Interviewer: A tryptophan sits on a strand amid greasy side chains at this site on a bacterial glyoxalase-like domain-containing protein. The binder has 74 residues.

Target: MRFELDHLFVCTAPGAPEAEKLVEFGLHEGPPNRHPGQGTANRRFAFANAMIELLWVSDAHEAQSERARRTLLWERWSGREAEASPFGICLRPADSSSTEPPFPAWQYRPTYLPDPLLMYIGDAGIEEPMWVYLDFMRRSQS

Starting binder: MNSLDNAFQKLIDMLANKDSSVEDLEEAMDEFFEEISRQIKSSAKDSRKELIEVINQIGELLSELLKFIFEKKQ

Predicted structure:
Amino acid sequence: MRFELDHLFVCTAPGAPEAEKLVEFGLHEGPPNRHPGQGTANRRFAFANAMIELLWVSDAHEAQSERARRTLLWERWSGREAEASPFGICLRPADSSSTEPPFPAWQYRPTYLPDPLLMYIGDAGIEEPMWVYLDFMRRSQS
Amino acid sequence: MNSLDNAFQKLIDMLANKDSSVEDLEEAMDEFFEEISRQIKSSAKDSRKELIEVINQIGELLSELLKFIFEKKQ
Repeated sequence: MRFELDHLFVCTAPGAPEAEKLVEFGLHEGPPNRHPGQGTANRRFAFANAMIELLWVSDAHEAQSERARRTLLWERWSGREAEASPFGICLRPADSSSTEPPFPAWQYRPTYLPDPLLMYIGDAGIEEPMWVYLDFMRRSQS
Repeated sequence: MNSLDNAFQKLIDMLANKDSSVEDLEEAMDEFFEEISRQIKSSAKDSRKELIEVINQIGELLSELLKFIFEKKQ
């Protein structure tokens, strides 16, 4: 089983004002993204082999929807300054033999991902980083 | 102190050094991320319990990193 870091996410204030500090350090901000149906949006900073996603809830109704609720992203974001871990650790295959997630997981199929793509979400507690496996992601060819 | 802690400390030292170039900072970030990946690869071979312990260690380091970056004093 070969797995590696694809990206990290951090729950931030809406709009990720924290990104201004990363820009102040001289880091290059990449294109932002939105997650319709999940109720989240991000600002992103790419590195050679990984990315940092600054993530917030942009639509509380969508984030609490039946489809998104089991992700606990609403609870994680809402509790980010209290008992919830604001982090997520998102893994990808390190080679072609890594087809199953490295942890027990349920299949999450958000509306913003095209078929047949899905995410594997681990059963982390709210005080632990969220565990995500993205079997369709690969190391960048930069 | 393990190699992940060492990579983290080097990153913090780089962020604190006003003479660091953006290229040096990006390299330190890349090394930190590669060490995270190395720990994940190693722990996944051993057990689910060890993988979870590594993930929680990463979370603690990320918490310290955010405090350093976002609580920066003027």

Designer: Every structure and outcome here is a computational prediction, and none is measured in a laboratory.

Interviewer: The binder's S37, in helix 2, rests on target E4 and hydrogen-bonds to the backbone of target L5. Is S37T likely to hurt the interaction?

Designer: Yes, it likely does. Threonine keeps both contacts, but binder K41 loses its salt bridge to target E4. The extra methyl may fit awkwardly where helix meets strand.

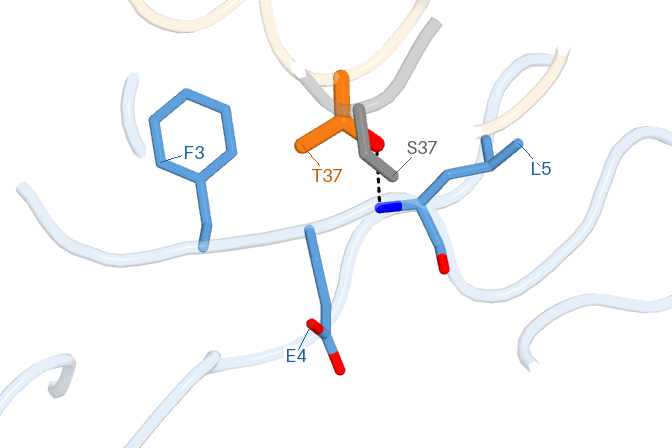
S37T beside target F3, E4 and L5, with the old side chain gray, the new one orange and target residues blue. Throughout, dashed lines are the polar contacts of just the one model drawn; a bond that most other predictions lack is treated as absent in the text.

Interviewer: Binder L62, in helix 3, lies against target L8 and F87. Would one anticipate a drop in predicted binding with L62V?

Designer: Yes, weaker binding is predicted. Valine reaches the same partners, but being shorter, it probably fills the space less well.

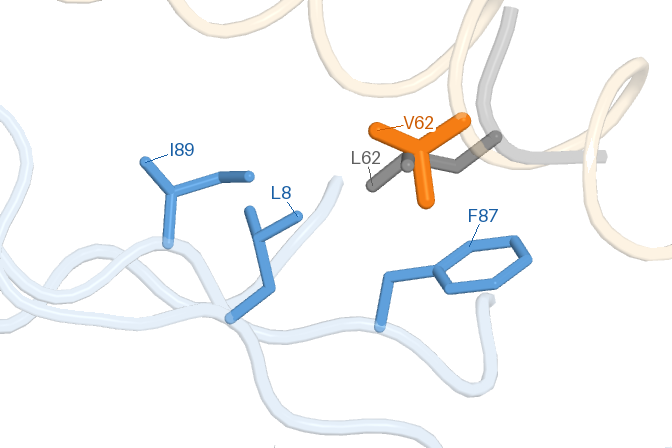
L62V with target L8, F87 and I89.

Interviewer: In helix 2, binder I36 leans on target L5. Is predicted binding impaired by I36A?

Designer: Yes, impaired. Alanine only grazes that leucine, and binder R48 leaves target P104. Trimming the side chain presumably opens a gap in the hydrophobic packing.

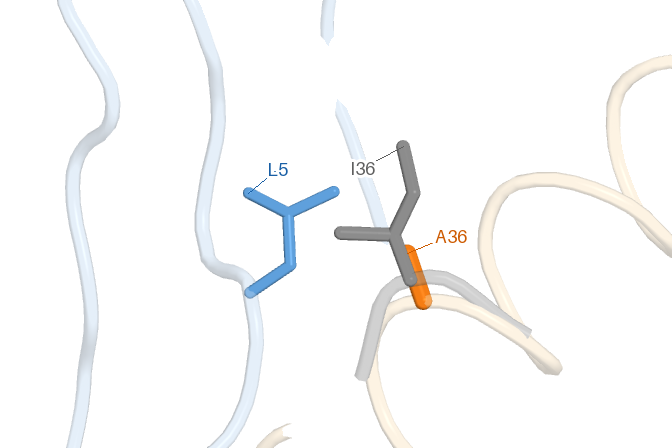
I36A next to target L5.

Interviewer: Binder D30, also in helix 2, touches target A48 and hydrogen-bonds to its backbone. Is D30E a neutral change?

Designer: No, it's predicted to be beneficial, and it joins the running best. Glutamate keeps that bond, nestles against target F47, A48 and N49, and adds a hydrogen bond from its backbone to N49. The extra methylene seems to suit this loop. Elsewhere, binder R48 gains a salt bridge to target D123.

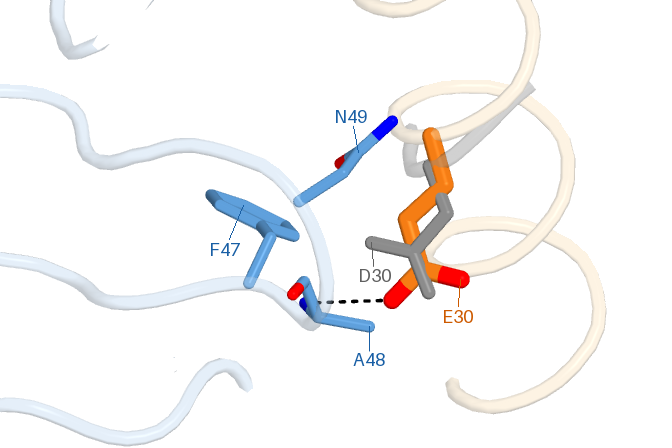
D30E with target F47, A48 and N49.

Interviewer: Binder F70, late in helix 3, covers E18, K21 and L22 on a target helix. Could F70E hurt?

Designer: Yes, it likely hurts a great deal. The packing disappears, and the new carboxylate lies near target E18. Lost hydrophobic cover and repulsion between like charges probably both contribute.

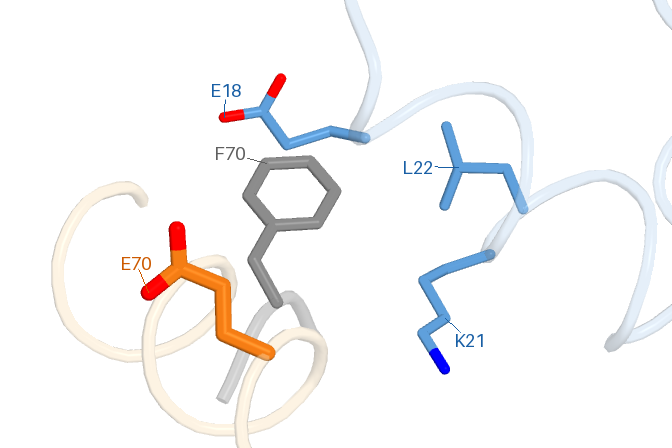
F70E facing target E18, K21 and L22.

Interviewer: Binder F33, in helix 2, sits among target L5, L8, F47, A50 and I52, while binder S37 meets target E4 and L5. Is F33W with S37Y expected to bind less well than the running best?

Designer: Yes, much weaker binding is predicted, and the model cannot place this variant reliably. Two enlarged side chains may crowd the interface, but neither can be blamed individually.

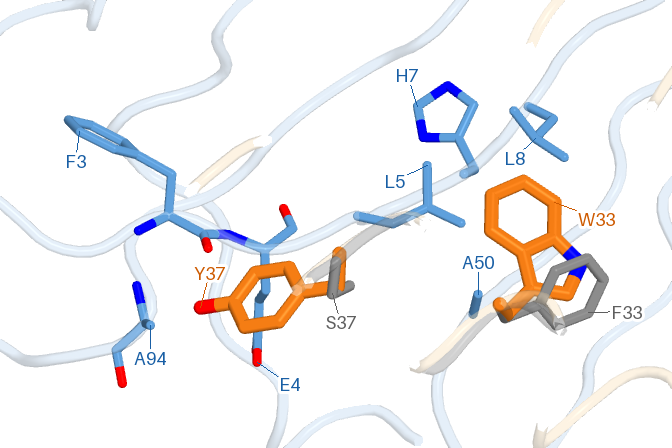
F33W and S37Y, laid onto the earlier pose, near target E4, L5, L8 and A50.

Interviewer: Binder L51, in helix 3, now contacts target F103. Does L51I impair predicted binding?

Designer: No, it's predicted to be preserved. Isoleucine merely brushes target P102, so close packing on F103 may be dispensable. The running best keeps leucine.

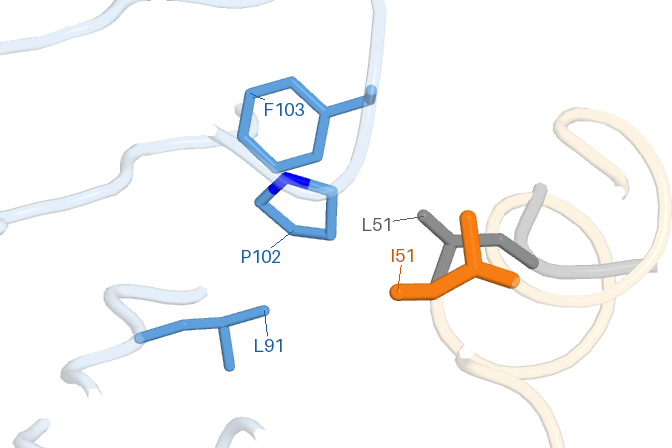
L51I near target L91, P102 and F103.

Interviewer: Binder K45, in helix 2, hardly reaches target M1. Is K45E neutral for modelled binding?

Designer: Yes, neutral in the prediction, and it isn't kept. Glutamate forms a salt bridge with target R2, but at the interface's edge, water probably competes well for both charges.

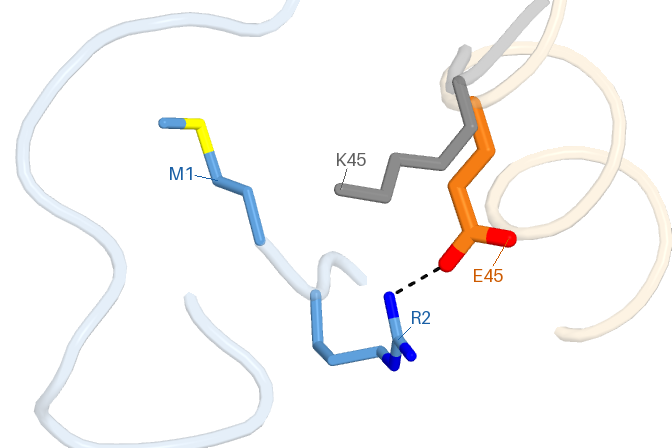
K45E beside target M1 and R2.

Interviewer: Binder L25, in helix 2, rests against the target's F25 and L27. Is L25A likely to hurt?

Designer: Yes, severely, the model suggests. Alanine makes no lasting contact and the binder shifts, with its E30 losing target N49 and its F33 losing target L8. The leucine appears to anchor this end of the helix.

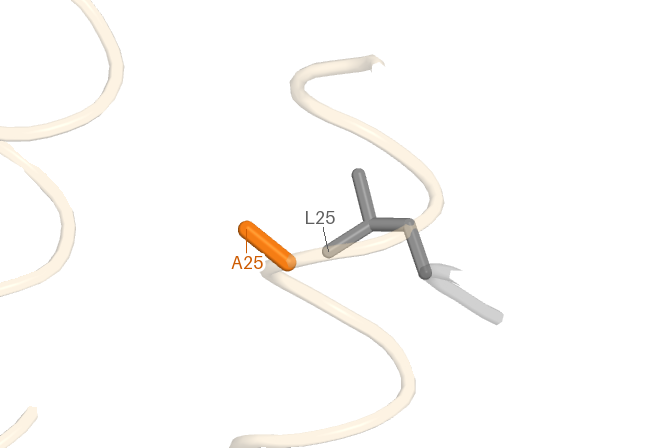
L25A, with the old binder laid onto the new pose and no target residue close enough to draw.

Interviewer: One helical turn along, binder M29 touches target F47. Would one anticipate a loss of predicted binding from M29F?

Designer: No, better binding is predicted, and F29 is carried forward alongside E30. The ring contacts target L27 and I52 as well as F47, apparently filling a hydrophobic hollow that methionine only partly occupied.

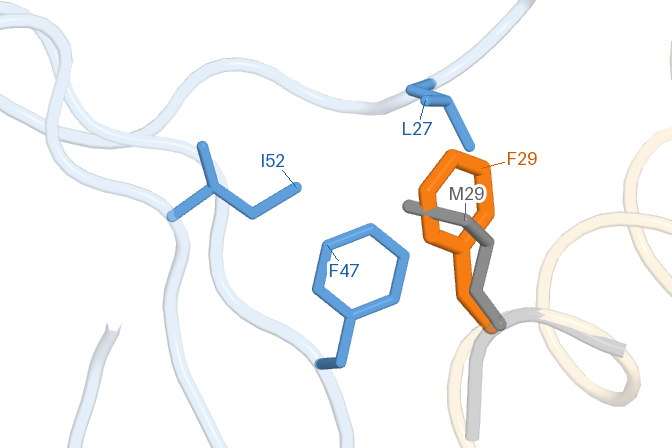
M29F among target L27, F47 and I52.

Interviewer: Q74, the binder's terminal residue, has no regular target partner. Is computed binding impaired by Q74N?

Designer: No, the model has it preserved. Asparagine finds no partner either, which probably explains the tie. Glutamine stays.

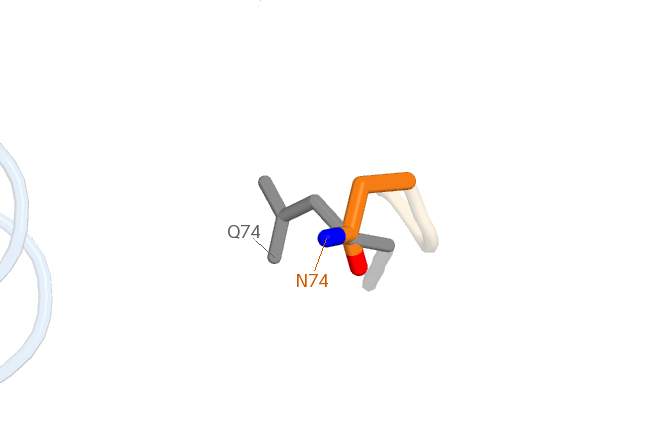
Q74N, with no target residue near enough to show.

Interviewer: Binder I55, in helix 3, contacts target I89, P129 and that tryptophan, W131. Binder F33 occupies its pocket between target L5, L8, F47, A50 and I52. Is F33N with I55F neutral?

Designer: No, it's predicted to be very detrimental. N33 touches target L5 and A50 and hydrogen-bonds to N49, but loses L8, F47 and I52. F55 meets target I89, L91 and W131. I suspect the underfilled pocket, though this variant alone cannot separate the swaps.

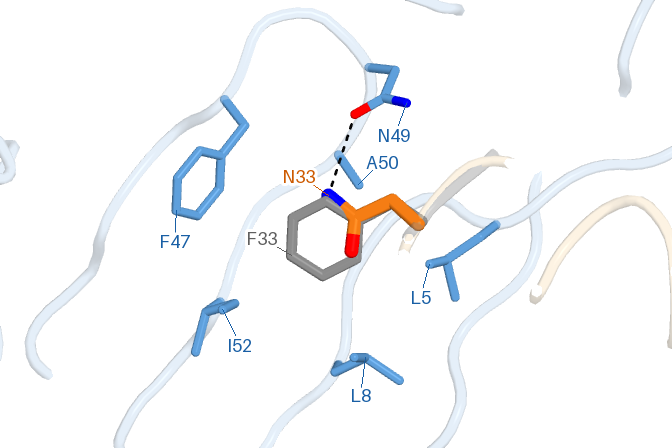
F33N, from the double swap, with target L5, L8, F47, N49, A50 and I52.

Interviewer: Binder I36 touches target L5, and binder L62 touches target L8 and F87. Are I36F and L62F together likely to hurt?

Designer: Yes, they likely hurt badly. The binder takes a different pose, with F36 against target L8, F87 and I89, and F62 without a stable partner. The rings may be competing for space, although their separate effects are unknown.

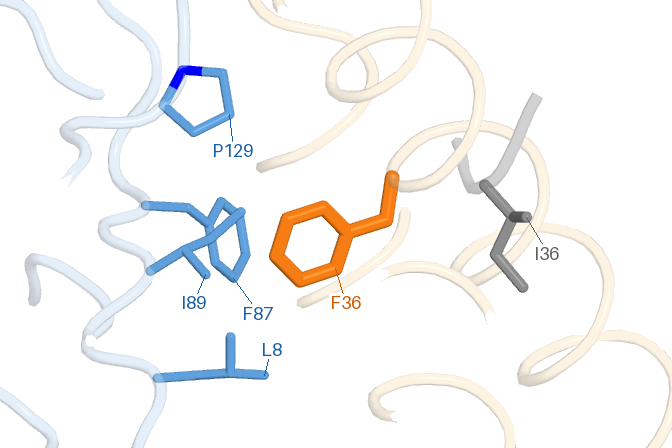
I36F near target L8, F87, I89 and P129, with the old binder laid onto the new pose.

Interviewer: With F29 now nearby, binder L25 still lies on target F25 and L27. Would you expect L25A to weaken this running best?

Designer: Yes, far weaker binding is predicted, this time with no trustworthy pose. The ring at 29 seemingly cannot make up for the missing leucine.

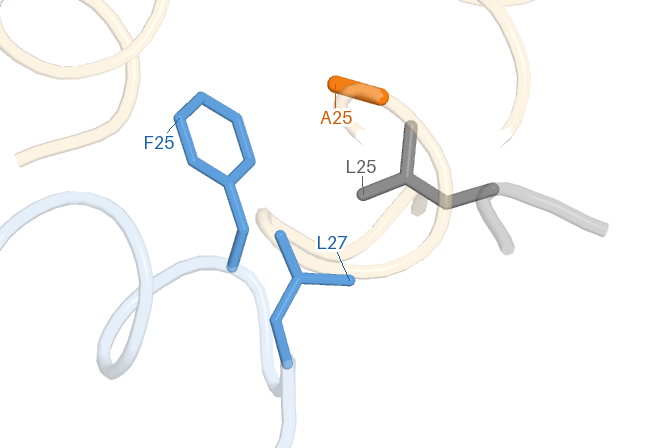
L25A, laid onto the earlier pose, beside target F25 and L27.

Interviewer: Binder V22, early in helix 2, touches target G26. Does V22I impair modelled binding?

Designer: No, predicted binding is preserved. Isoleucine also reaches target L27, while binder I69 loses target F25, so there may be little net gain. Valine remains.

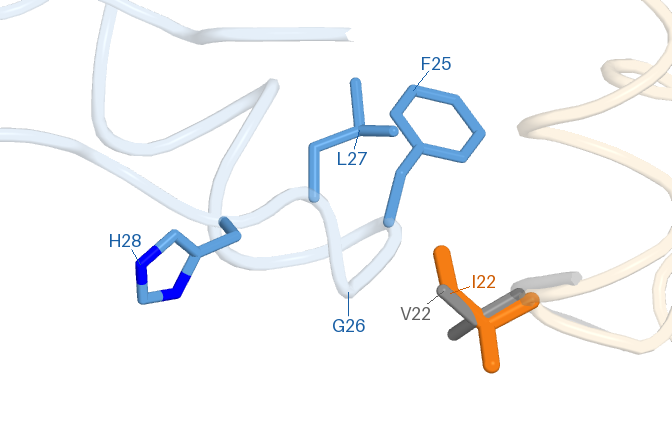
V22I near target F25, G26, L27 and H28.

Interviewer: Binder F33 still contacts target L5, L8, F47, A50 and I52. Is F33N by itself neutral?

Designer: No, the model finds it strongly detrimental. Asparagine again touches target L5 and A50 and hydrogen-bonds to N49, which is apparently poor compensation for a buried ring. This swap alone could account for the earlier drop when paired with I55F.

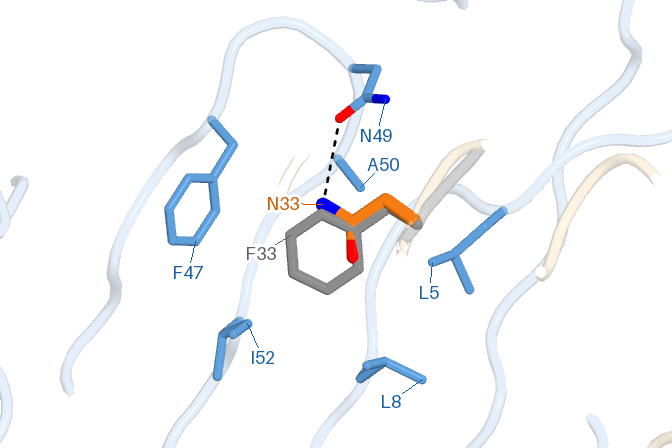
F33N amid target L5, L8, F47, N49, A50 and I52.

Interviewer: Binder I58, in helix 3, sits against target I89. Would I58Y hurt the interaction?

Designer: Yes, it likely hurts greatly. Tyrosine holds no consistent target contact, and binder K41 and L51 lose target F3 and F103, respectively. The bulky, polar-tipped ring probably cannot fit where isoleucine did.

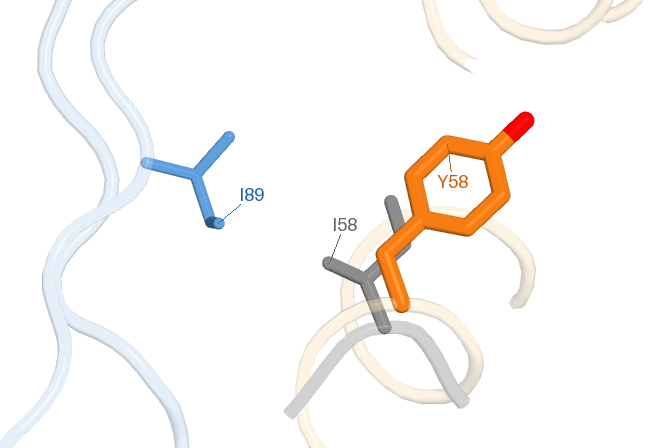
I58Y beside target I89.

Interviewer: Binder I55 contacts target I89, P129 and W131, and binder L66, further along helix 3, contacts target V10 and F87. Would one anticipate a decline in predicted binding from I55F with L66A?

Designer: No, better binding is predicted, and both swaps are kept. F55 trades target P129 for L91 and F103 while retaining I89 and W131. A66 keeps only target F87. The ring may fill its aromatic surroundings better, and alanine may let the helix settle, but neither swap appears alone, so the credit stays with the pair.

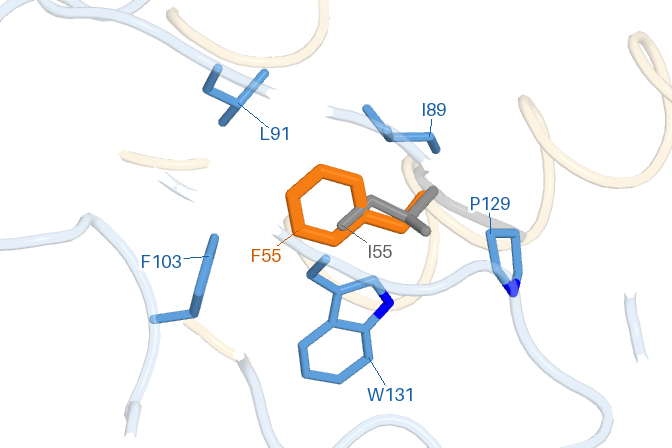
I55F, from the double swap, among target I89, L91, F103, P129 and W131.

Interviewer: Which design comes out best overall?

Designer: That one, combining M29F, D30E, I55F and L66A. It is predicted to bind far better than the start, and the model is confident about its interface.

Final binder: MNSLDNAFQKLIDMLANKDSSVEDLEEAFEEFFEEISRQIKSSAKDSRKELIEVFNQIGELLSELAKFIFEKKQ

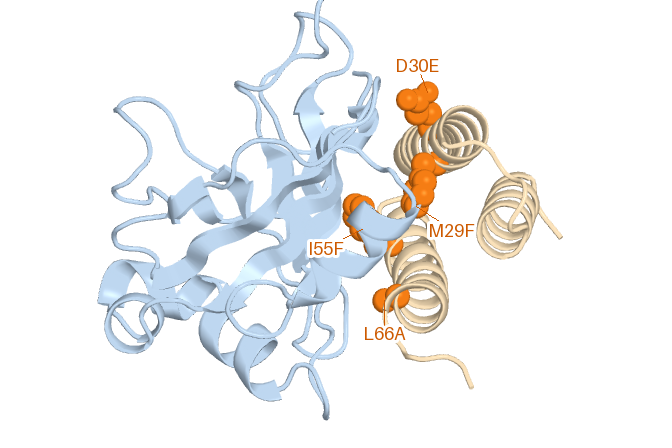
The final complex, with the target pale blue, the binder pale orange and side chains that differ from the start as orange spheres.

Interviewer: What does this target want from a binder?

Designer: The predictions favor closely fitted hydrophobic side chains along helices 2 and 3. On helix 2, that means leucine at 25 against target F25 and L27, phenylalanines at 29 and 33 around target F47 and I52, and isoleucine at 36 against target L5. Among its polar positions, they favor glutamate at 30 along the target's F47 to N49 loop, and serine at 37 beside the backbone of target L5.

On helix 3, they favor isoleucine at 58 and leucine at 62 against the target's strands, and phenylalanine at 70 over its helix. Phenylalanine at 55, beside target W131, is favored together with alanine at 66.

The modelled results argue against shortening the side chains at 25, 36 or 62, putting asparagine in the pocket at 33, or placing an acid at 70 near target E18. Extra bulk is also disfavored as tyrosine at 58, or as the paired large rings at 33 and 37 or at 36 and 62. The swaps at binder positions 22, 45, 51 and 74 make little predicted difference, even when they add a contact.